# Fitting a nanobody to a bacterial CHC2-type zinc finger protein

The chemical problem at this site is that greasy and charged groups sit side by side. The target, a bacterial zinc finger CHC2-type domain-containing protein, presents leucine, isoleucine and phenylalanine among arginine, lysine and acidic residues, spread over helices and loops. A binder has to cover nonpolar surface without stripping water from polar groups and leaving them unpaired.

Target sequence: MSLPIERVKDQLDIVSYIQTYVPSLKKAGRTYKACCPFHNEKTPSFVVNPETQQWRCYGSCATGGDIFSFAMKYHNWTFAEALTELAKHANVELKPQNAAAKAAARG

Starting nanobody (VHH): QLQLVESGGGLVQAGGSMRLSCAASGSGSALGDGWHRQAPGKQRELVAAIVSGWIFDDDSVKGRFTISRDNTKNTVYLQMNSLKVEDTAVYYCARSLSENRSLPYWGQGTQVTVSS

Predicted structure:
């Protein structure tokens, strides 16, 4: 394991997370499909794979990724914002560097 | 490309202190840095990390180990206090780059041995 990113991802299910924001996401064989939330089209080009825990738009977006990339794109979050919000969902404790650095900055 | 070189390990008595250093060289924007350890017969585990202004530390080292970064030297430190025999392990630093946060870079490791 590298950074706490993997601890957060291990505790979350990308299908459940995405369904909160894309309630039309439905099982289609081994994957889940919906019309993409990031562009306007009639064809269900947005695919979520529960086995790999990744999503991808096969439509005009032509992009994809993990739960972090979805959260960042959907909420227009920076990585830091996504990390803190998803860590809350995953019960991974983080503390701000500023709180620790505050005591050291005057010392 | 990116190289990480750990130093500062060695033998220390229980209750003692030690500071590990991880000097980074090469290209890329650091997303975060972490220290991991691997004891004999065990899996490598995350000990502490700094990611995007946030600190993680494992419960087993909370209050005893402090991770810090000196950006001017491109170096990450792990200050280890109140060392216990169970802290004996090879310690590895790791860096994730903004370009690909899924593929961390690892150092070669440095042995820390805590004697009773």
């Amino acid at each position: 394991m590298s950074l706490p990113i993997e601890r957060v991802k291990d505790q979350l299910d990308i299908v459940s997370y995405i369904q909160t924001y894309v309630p039309s996401l439905k099982k289609a064989g081994r994957t889940y499909k919906a019309c993409c939330p990031f562009h306007n089209e009639k064809t269900p080009s947005f695919v979520v794979n529960p086995e790999t825990q990744q999503w991808r738009c096969y439509g005009s977006c032509a992009t994809g990724g993990d739960i972090f990339s979805f959260a960042m794109k959907y909420h227009n979050w920076t990585f830091a914002e996504a990390l803190t919000e998803l860590a809350k969902h995953a019960n991974v404790e983080l503390k701000p560097q500023n709180a620790a650095a505050k005591a050291a900055a005057r010392g | 490309q990116l190289q990480l070189v750990e130093s500062g390990g060695g033998l220390v008595q229980a209750g003692g202190s030690m500071r590990l250093s991880c000097a980074a060289s090469g290209s890329g924007s650091a997303l975060g840095d972490g220290w991991h350890r691997q004891a004999p017969g065990k899996q490598r585990e995350l000990v502490a990390a700094i990611v995007s202004g946030w600190i993680f530390d494992d419960d087993s080292v909370k209050g005893r180990f402090t991770i810090s970064r000196d950006n001017t030297k491109n170096t990450v430190y792990l200050q280890m206090n109140s060392l216990k025999v169970e802290d004996t392990a090879v310690y590895y630093c790791a860096r994730s780059l903004s370009e690909n946060r899924s593929l961390p870079y690892w150092g070669q490791g440095t042995q820390v041995t805590v004697s009773s």

Nothing here is measured: the structures and binding effects are all computational predictions. Numbering runs sequentially along each chain, with no antibody scheme. Every replacement is in the binder, and each mutant is made from the best design so far and compared with it.

## 1. G32Q+W54Y+F56Q

G32Q+W54Y+F56Q ranks higher than the start and is carried forward. In CDR1, G32 only grazes target L3, whereas Q32 lies against L3 and I5 and hydrogen bonds to E6 and the I5 backbone. In CDR2, Y54 covers target T84, L94, K95 and P96, as tryptophan does. Position 56 trades packing against target P4, R7, V92 and L94 for hydrogen bonds to R7 and the E93 backbone. Q32 is a plausible source of the gain, though its effect is not isolated.

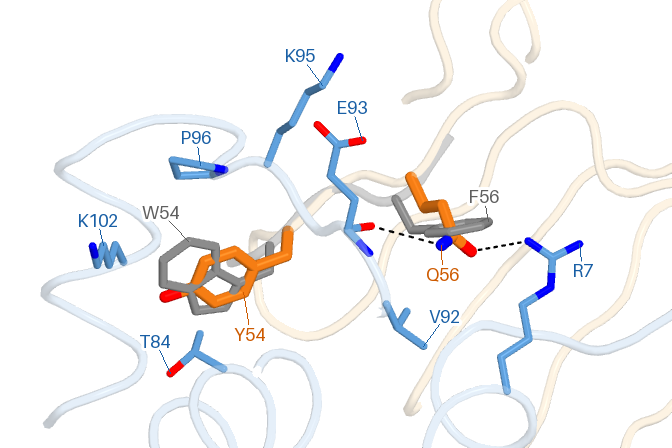
W54Y and F56Q near target R7, T84, E93 and K95, with old side chains gray, new ones orange and target residues blue. Dashes in these pictures mark polar contacts in a single prediction; the text counts only contacts that most of the models share.

## 2. Q32M+R101N

Q32M+R101N ranks far lower, and its position on the target is uncertain. Methionine cannot reproduce the amide hydrogen bonds of Q32. In CDR3, R101 forms a salt bridge with target D66 and a hydrogen bond to S69, although it sits near the like-charged K9. Asparagine is shorter and neutral, so either replacement could be costly.

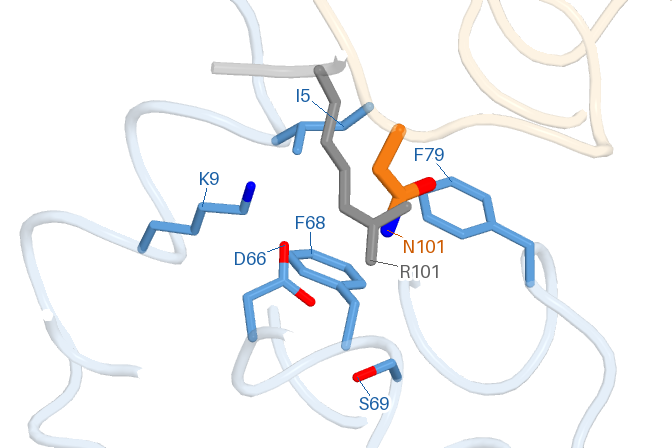
R101N beside target K9, D66 and S69.

## 3. Q32L+S102A+P104Y

With Q32L+S102A+P104Y, the design ranks much lower and has no reliable binding geometry. In the best design so far, S102 only brushes target E6 and K9, and P104 hardly reaches target L3. Losing the Q32 amide is a reasonable suspect, but a bulky tyrosine in place of proline could also disturb CDR3.

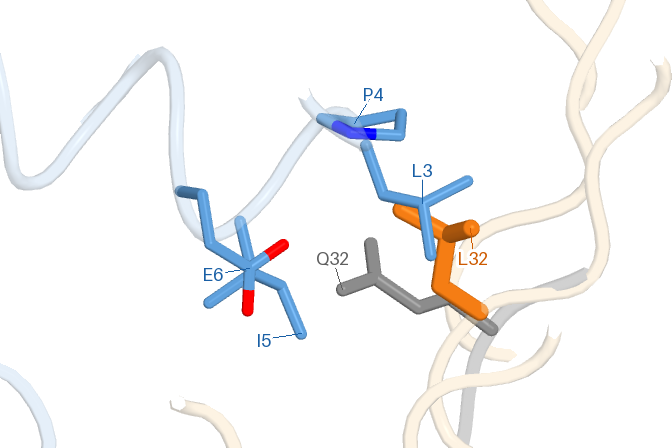
Q32L near target L3, I5 and E6, with the mutant laid onto the earlier design's pose.

## 4. Q32M+I55Y+Q56K

Q32M+I55Y+Q56K falls far below the best design so far and cannot be placed with confidence. Besides removing the Q32 amide, it puts a positive charge where Q56 hydrogen bonds to target R7, which may cause repulsion. I55 touches target Q97 and pairs with the K95 backbone through its own backbone, a bond tyrosine could in principle keep.

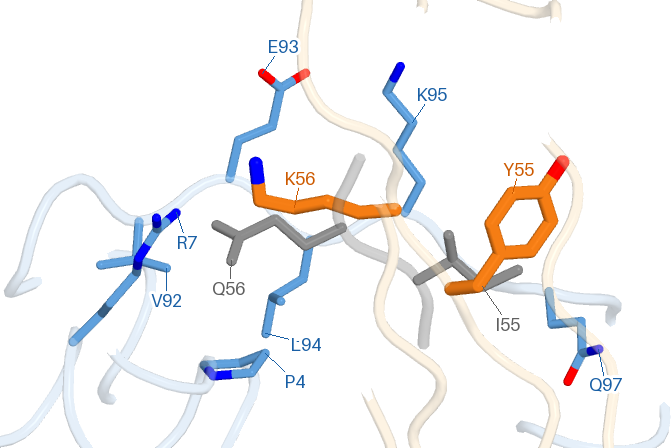
I55Y and Q56K overlaid on the earlier design's pose, near target R7, E93, K95 and Q97.

## 5. S96G+R101K

S96G+R101K ranks far lower, leaving no trustworthy pose to inspect. S96 has only a glancing contact with target L3, but glycine may loosen CDR3. Lysine keeps the charge of R101 while lacking the flat guanidinium group that can engage target D66 and S69 together. Conserving charge is not enough to protect this combination.

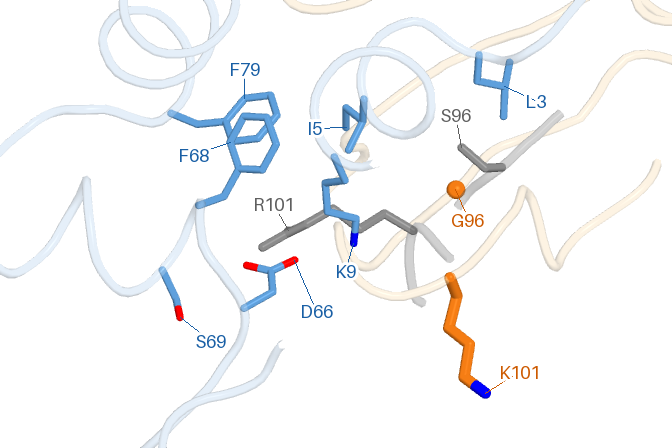
R101K and S96G with target L3, D66 and S69.

## 6. S52G+Y54Q

The S52G+Y54Q mutant ranks much lower. S52 rests against target A80, which glycine scarcely reaches. Where Y54 covers target T84, L94, K95 and P96, glutamine only skims T84, K95 and Q97. Framework contacts with target M1 and R7 also go. Thinner packing along CDR2 probably explains the drop.

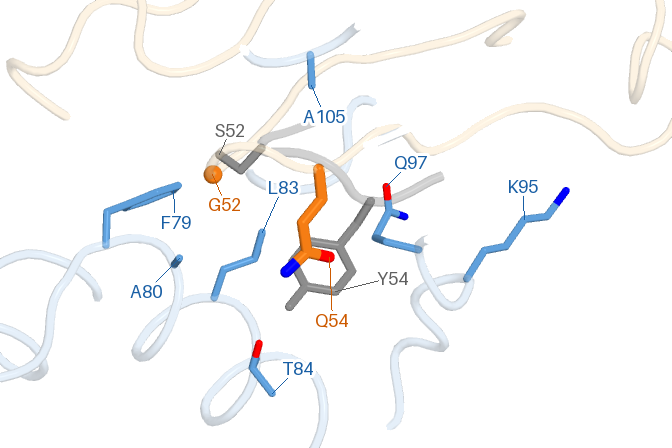
Y54Q and S52G facing target A80, T84, K95 and Q97.

## 7. I50Y+Q56M

I50Y+Q56M ranks higher and becomes the best design so far. In CDR2, Y50 lies against target Q97, which isoleucine only grazes. M56 gives up the glutamine's hydrogen bonds and settles against target P4, R7 and L94. A flexible nonpolar chain seems well suited there, since even arginine offers a hydrocarbon stem, but the two replacements share the credit.

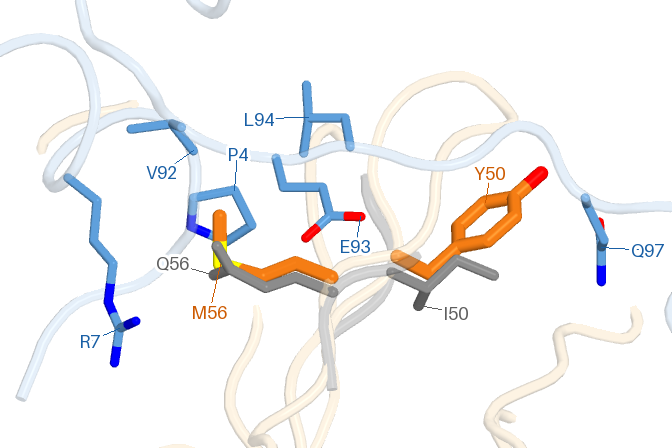
Q56M and I50Y with target P4, R7, L94 and Q97.

## 8. D33G+S52R

D33G+S52R ranks far lower, with no dependable placement on the target. Both original residues make only faint contact, D33 with target L3 and S52 with target F79, A80 and L83. Arginine may be too large so close to that helix, or glycine may relax CDR1; the contacts do not settle it.

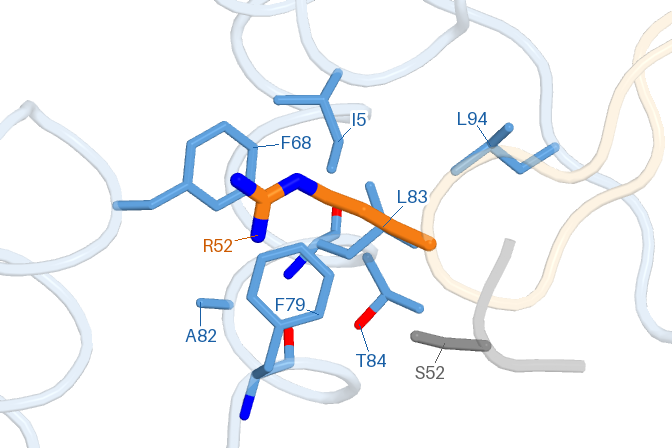
S52R near target F79, L83 and T84, with the mutant superimposed on the earlier design's pose.

## 9. Q32E+M56Y

Q32E+M56Y ranks lower. E32 still meets target L3 and I5 and bonds to the I5 backbone, but the hydrogen bond to E6 disappears. That fits the chemistry, since a carboxylate has no hydrogen to donate and repels another acid. Y56 hydrogen bonds to target R7 but loses methionine's packing against P4, R7 and L94, another likely cost.

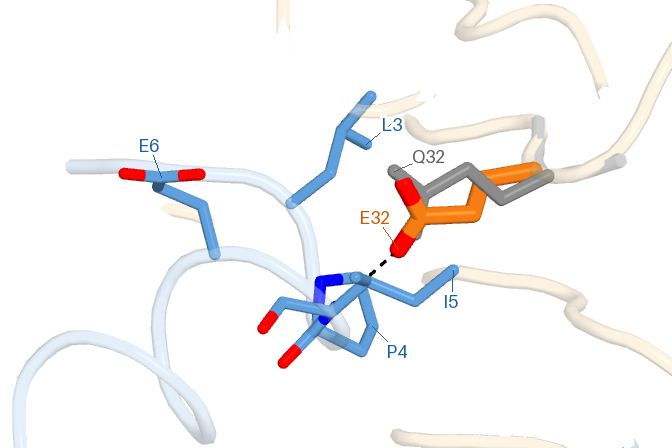
Q32E beside target L3, I5 and E6.

## 10. R101W+P104I

R101W+P104I moves the design higher, and both replacements are kept. W101 gives up the salt bridge to target D66 but hydrogen bonds to that residue and spreads over I5, D66 and F68. It also removes a positive charge from beside target K9. I104 fits against target L3 and E6, where proline only brushes L3. Fuller nonpolar coverage by CDR3 appears to outweigh the lost ion pair.

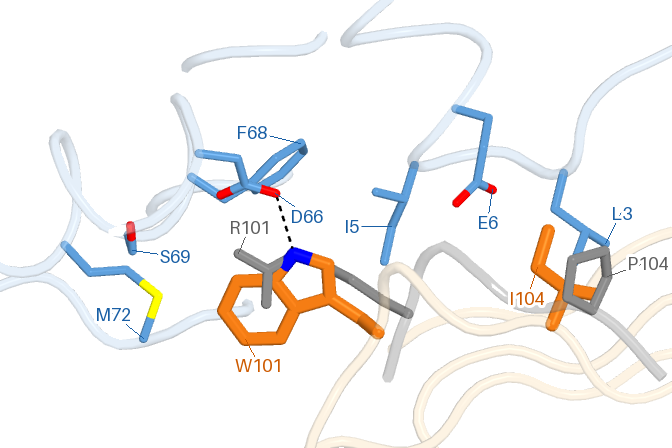
R101W and P104I among target L3, I5, E6, D66 and F68.

## 11. D33P+I55T+I104T

D33P+I55T+I104T lands far lower, and the modelled complex is too uncertain to read. Threonine offers less nonpolar surface where I55 meets target Q97 and I104 meets target L3 and E6. D33 hardly contacts the target, but proline could distort the backbone right next to binder Q32.

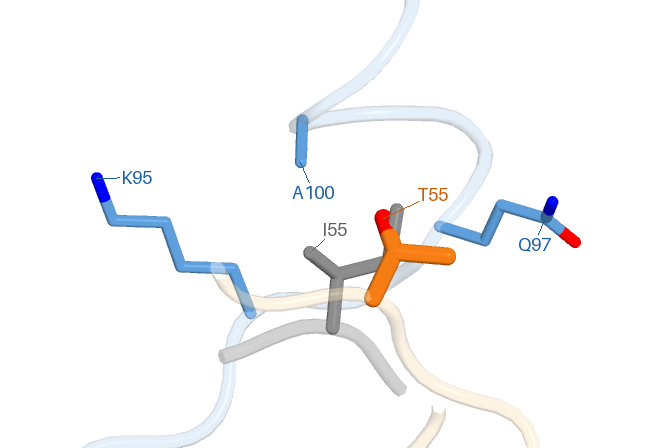
I55T laid onto the earlier design's pose, beside target K95, Q97 and A100.

## 12. G53D+M56Y

The G53D+M56Y mutant ranks lower. D53 preserves glycine's backbone-to-backbone hydrogen bond with target Q97. Y56 touches and hydrogen bonds to target R7 but lacks methionine's contacts with P4 and L94. The same loss appears in mutant 9, which casts suspicion on tyrosine here, although neither mutant tests it alone.

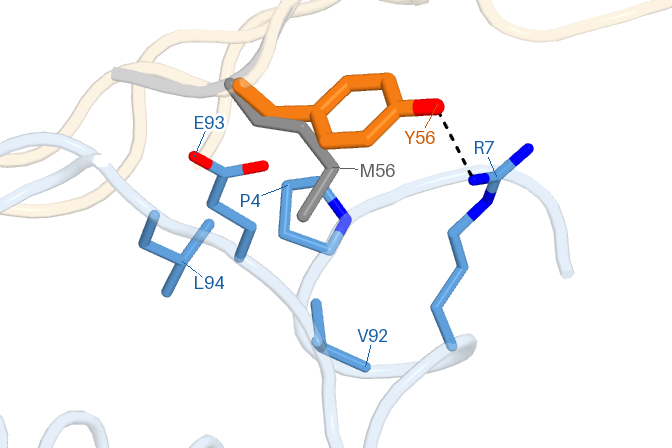
M56Y near target P4, R7 and L94.

## 13. Q32I+D33Y+W101M

Q32I+D33Y+W101M ranks much lower, and no convincing pose emerges. Isoleucine cannot supply the hydrogen bonds from Q32 to target I5 and E6. Methionine lacks the broad ring and the NH that W101 offers to target I5, F68 and D66. Tyrosine also adds bulk at the lightly engaged position 33, so several causes are possible.

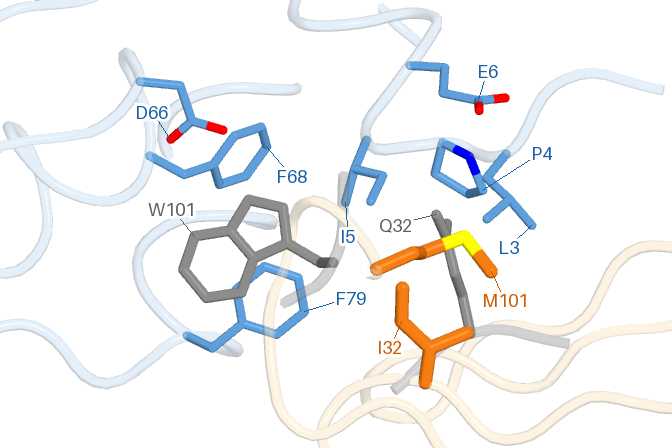
W101M and Q32I with target I5, E6, D66 and F68.

## 14. G34A+Y54Q+I55F

G34A+Y54Q+I55F ranks far lower. Position 34 remains in marginal contact with target L3. F55 keeps the backbone bond to target K95 and extends its packing from Q97 to K95 and P96. Q54 hydrogen bonds to target T84 but retains only L94 from the surface that tyrosine covers. As in mutant 6, losing that ring is a likely contributor.

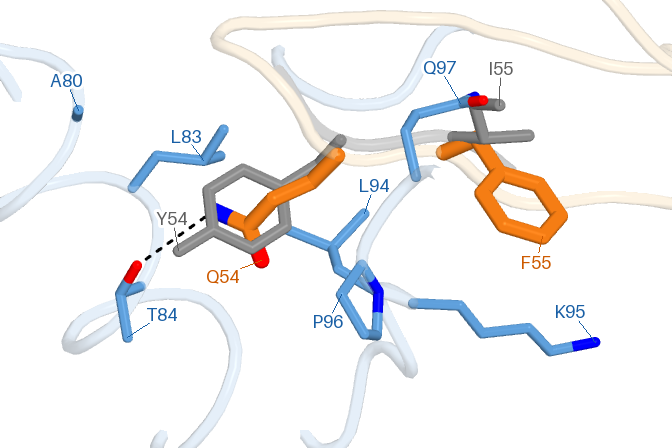
Y54Q and I55F along target T84, L94, K95, P96 and Q97.

## 15. Y54H+A94S

Y54H+A94S ranks about level with the best design so far and is not carried forward. H54 still lies against target L94 and K95, though no longer T84 or P96. At the base of CDR3, S94 only grazes target L3, where alanine sits snugly. A smaller aromatic ring at 54 thus seems tolerable, even with reduced contact.

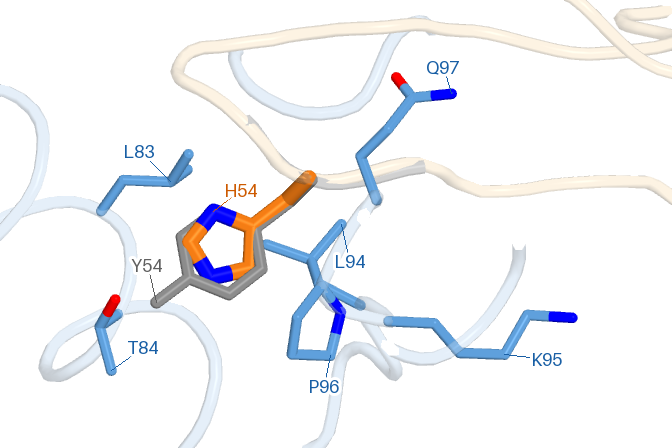
Y54H near target T84, L94, K95 and P96.

## 16. L31K+Q32V+I104K

L31K+Q32V+I104K drops far down the ranking, with its binding mode unresolved. L31 normally covers target I5 and F79, and I104 covers target L3 and E6. Lysines would bring charge onto largely nonpolar surface, a cost that E6 may not offset. Valine also removes the hydrogen-bonding side chain at 32.

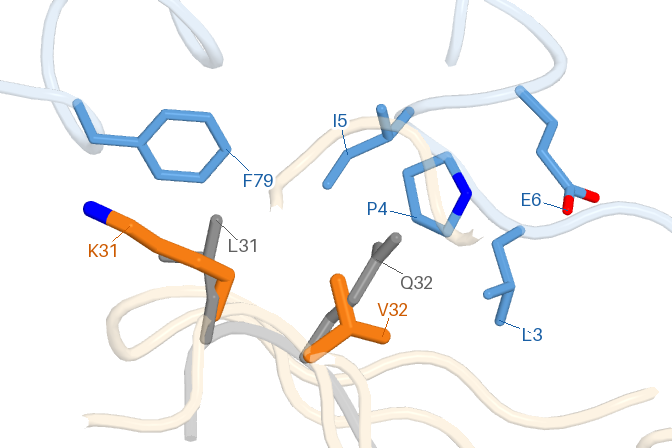
Q32V and L31K with target I5, E6 and F79.

## 17. I55Y+I104P

I55Y+I104P ranks much lower. Y55 keeps the backbone bond to target K95 while its packing shifts from Q97 to K95 and P96. Proline at 104 loses target L3 and E6 and makes no lasting contact. Binder Q32 and H36 also lose target L3, and W101 loses its hydrogen bond to target D66. I104 may support its neighbours, though Y55 could contribute to the fall.

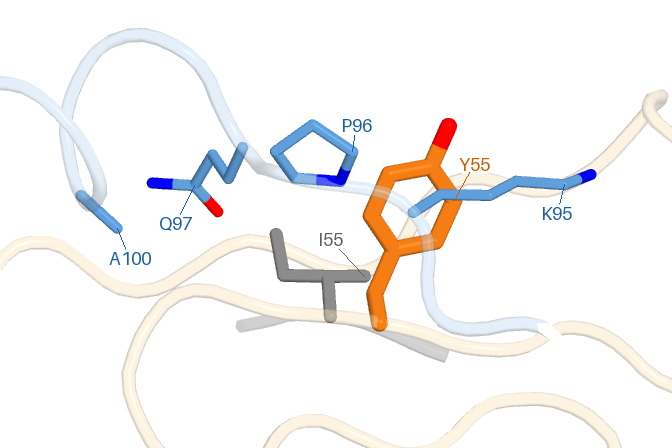
I55Y beside target K95, P96 and Q97.

## 18. L31F+Y54L

With L31F+Y54L, the design ranks far lower. F31 meets target I5 and F79, as leucine does. L54 keeps target L94 and P96 and gains L83, but loses T84 and K95. Elsewhere, W101 loses its contact with target I5 and its hydrogen bond to D66. The larger residue at 31 may crowd W101, or leucine may substitute poorly for a flat ring at 54.

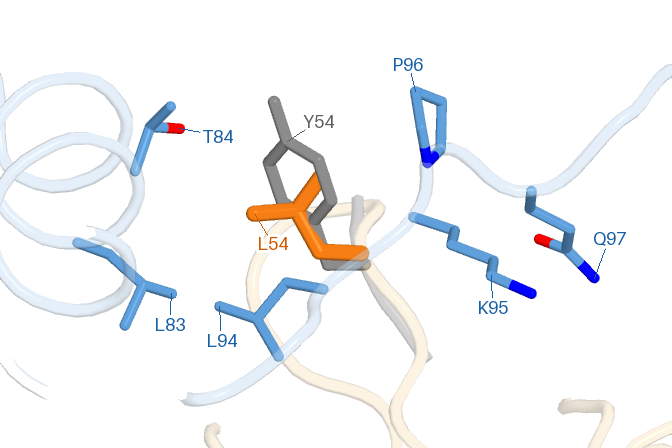
Y54L among target L83, T84, L94 and P96.

## 19. V51Y+I55S

V51Y+I55S ranks far lower. V51 nestles among target P4, F79 and L83. Tyrosine keeps L83, touches A80 and bonds to its backbone, but leaves P4 and F79. S55 retains the contacts with target K95 and Q97 and adds a hydrogen bond to Q97. Since binder Y54 loses target T84 and M56 loses target L94, the larger residue at 51 may be displacing CDR2.

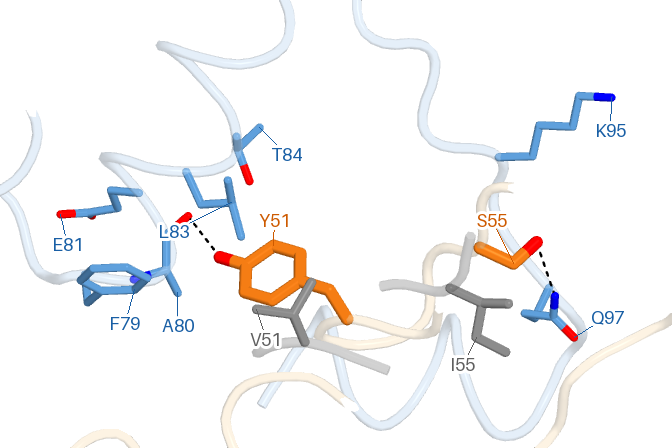
V51Y and I55S with target F79, A80, L83, K95 and Q97.

## The best design and what the target wants

The overall best is mutant 10, which carries G32Q+I50Y+W54Y+F56M+R101W+P104I relative to the start. It ranks far higher than the starting nanobody, and its interface is predicted with confidence.

Final sequence: QLQLVESGGGLVQAGGSMRLSCAASGSGSALQDGWHRQAPGKQRELVAAYVSGYIMDDDSVKGRFTISRDNTKNTVYLQMNSLKVEDTAVYYCARSLSENWSLIYWGQGTQVTVSS

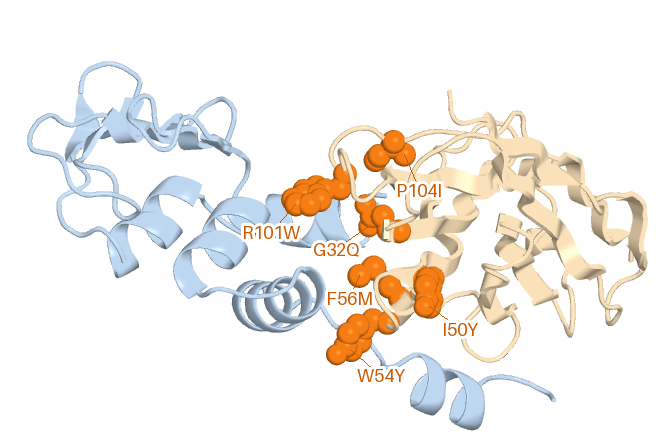
The whole final complex, with the target pale blue, the binder pale orange and the side chains that differ from the start as orange spheres.

Around the target's N-terminal residues, the predictions favor nonpolar coverage with well-placed hydrogen bonds. That means glutamine at binder position 32 for target E6 and the I5 backbone, leucine at 31 for target I5 and F79, tryptophan at 101 for target I5, D66 and F68, and isoleucine at 104 for target L3. Framework H36 adds a bond to the target's M1 backbone.

In CDR2, they favor a compact valine at 51, an aromatic ring at 54, tyrosine at 50 against target Q97, and flexible methionine at 56 among target P4, R7 and L94. Binder positions 53 and 55 supply backbone pairing with target Q97 and K95.

The predictions disfavor nonpolar or acidic residues at 32, lysine over the greasy patches, bulk at 51 or 52, loss of the ring at 54, and tyrosine at 56. Every mutant changes several residues at once, so each of these preferences is an inference from combinations.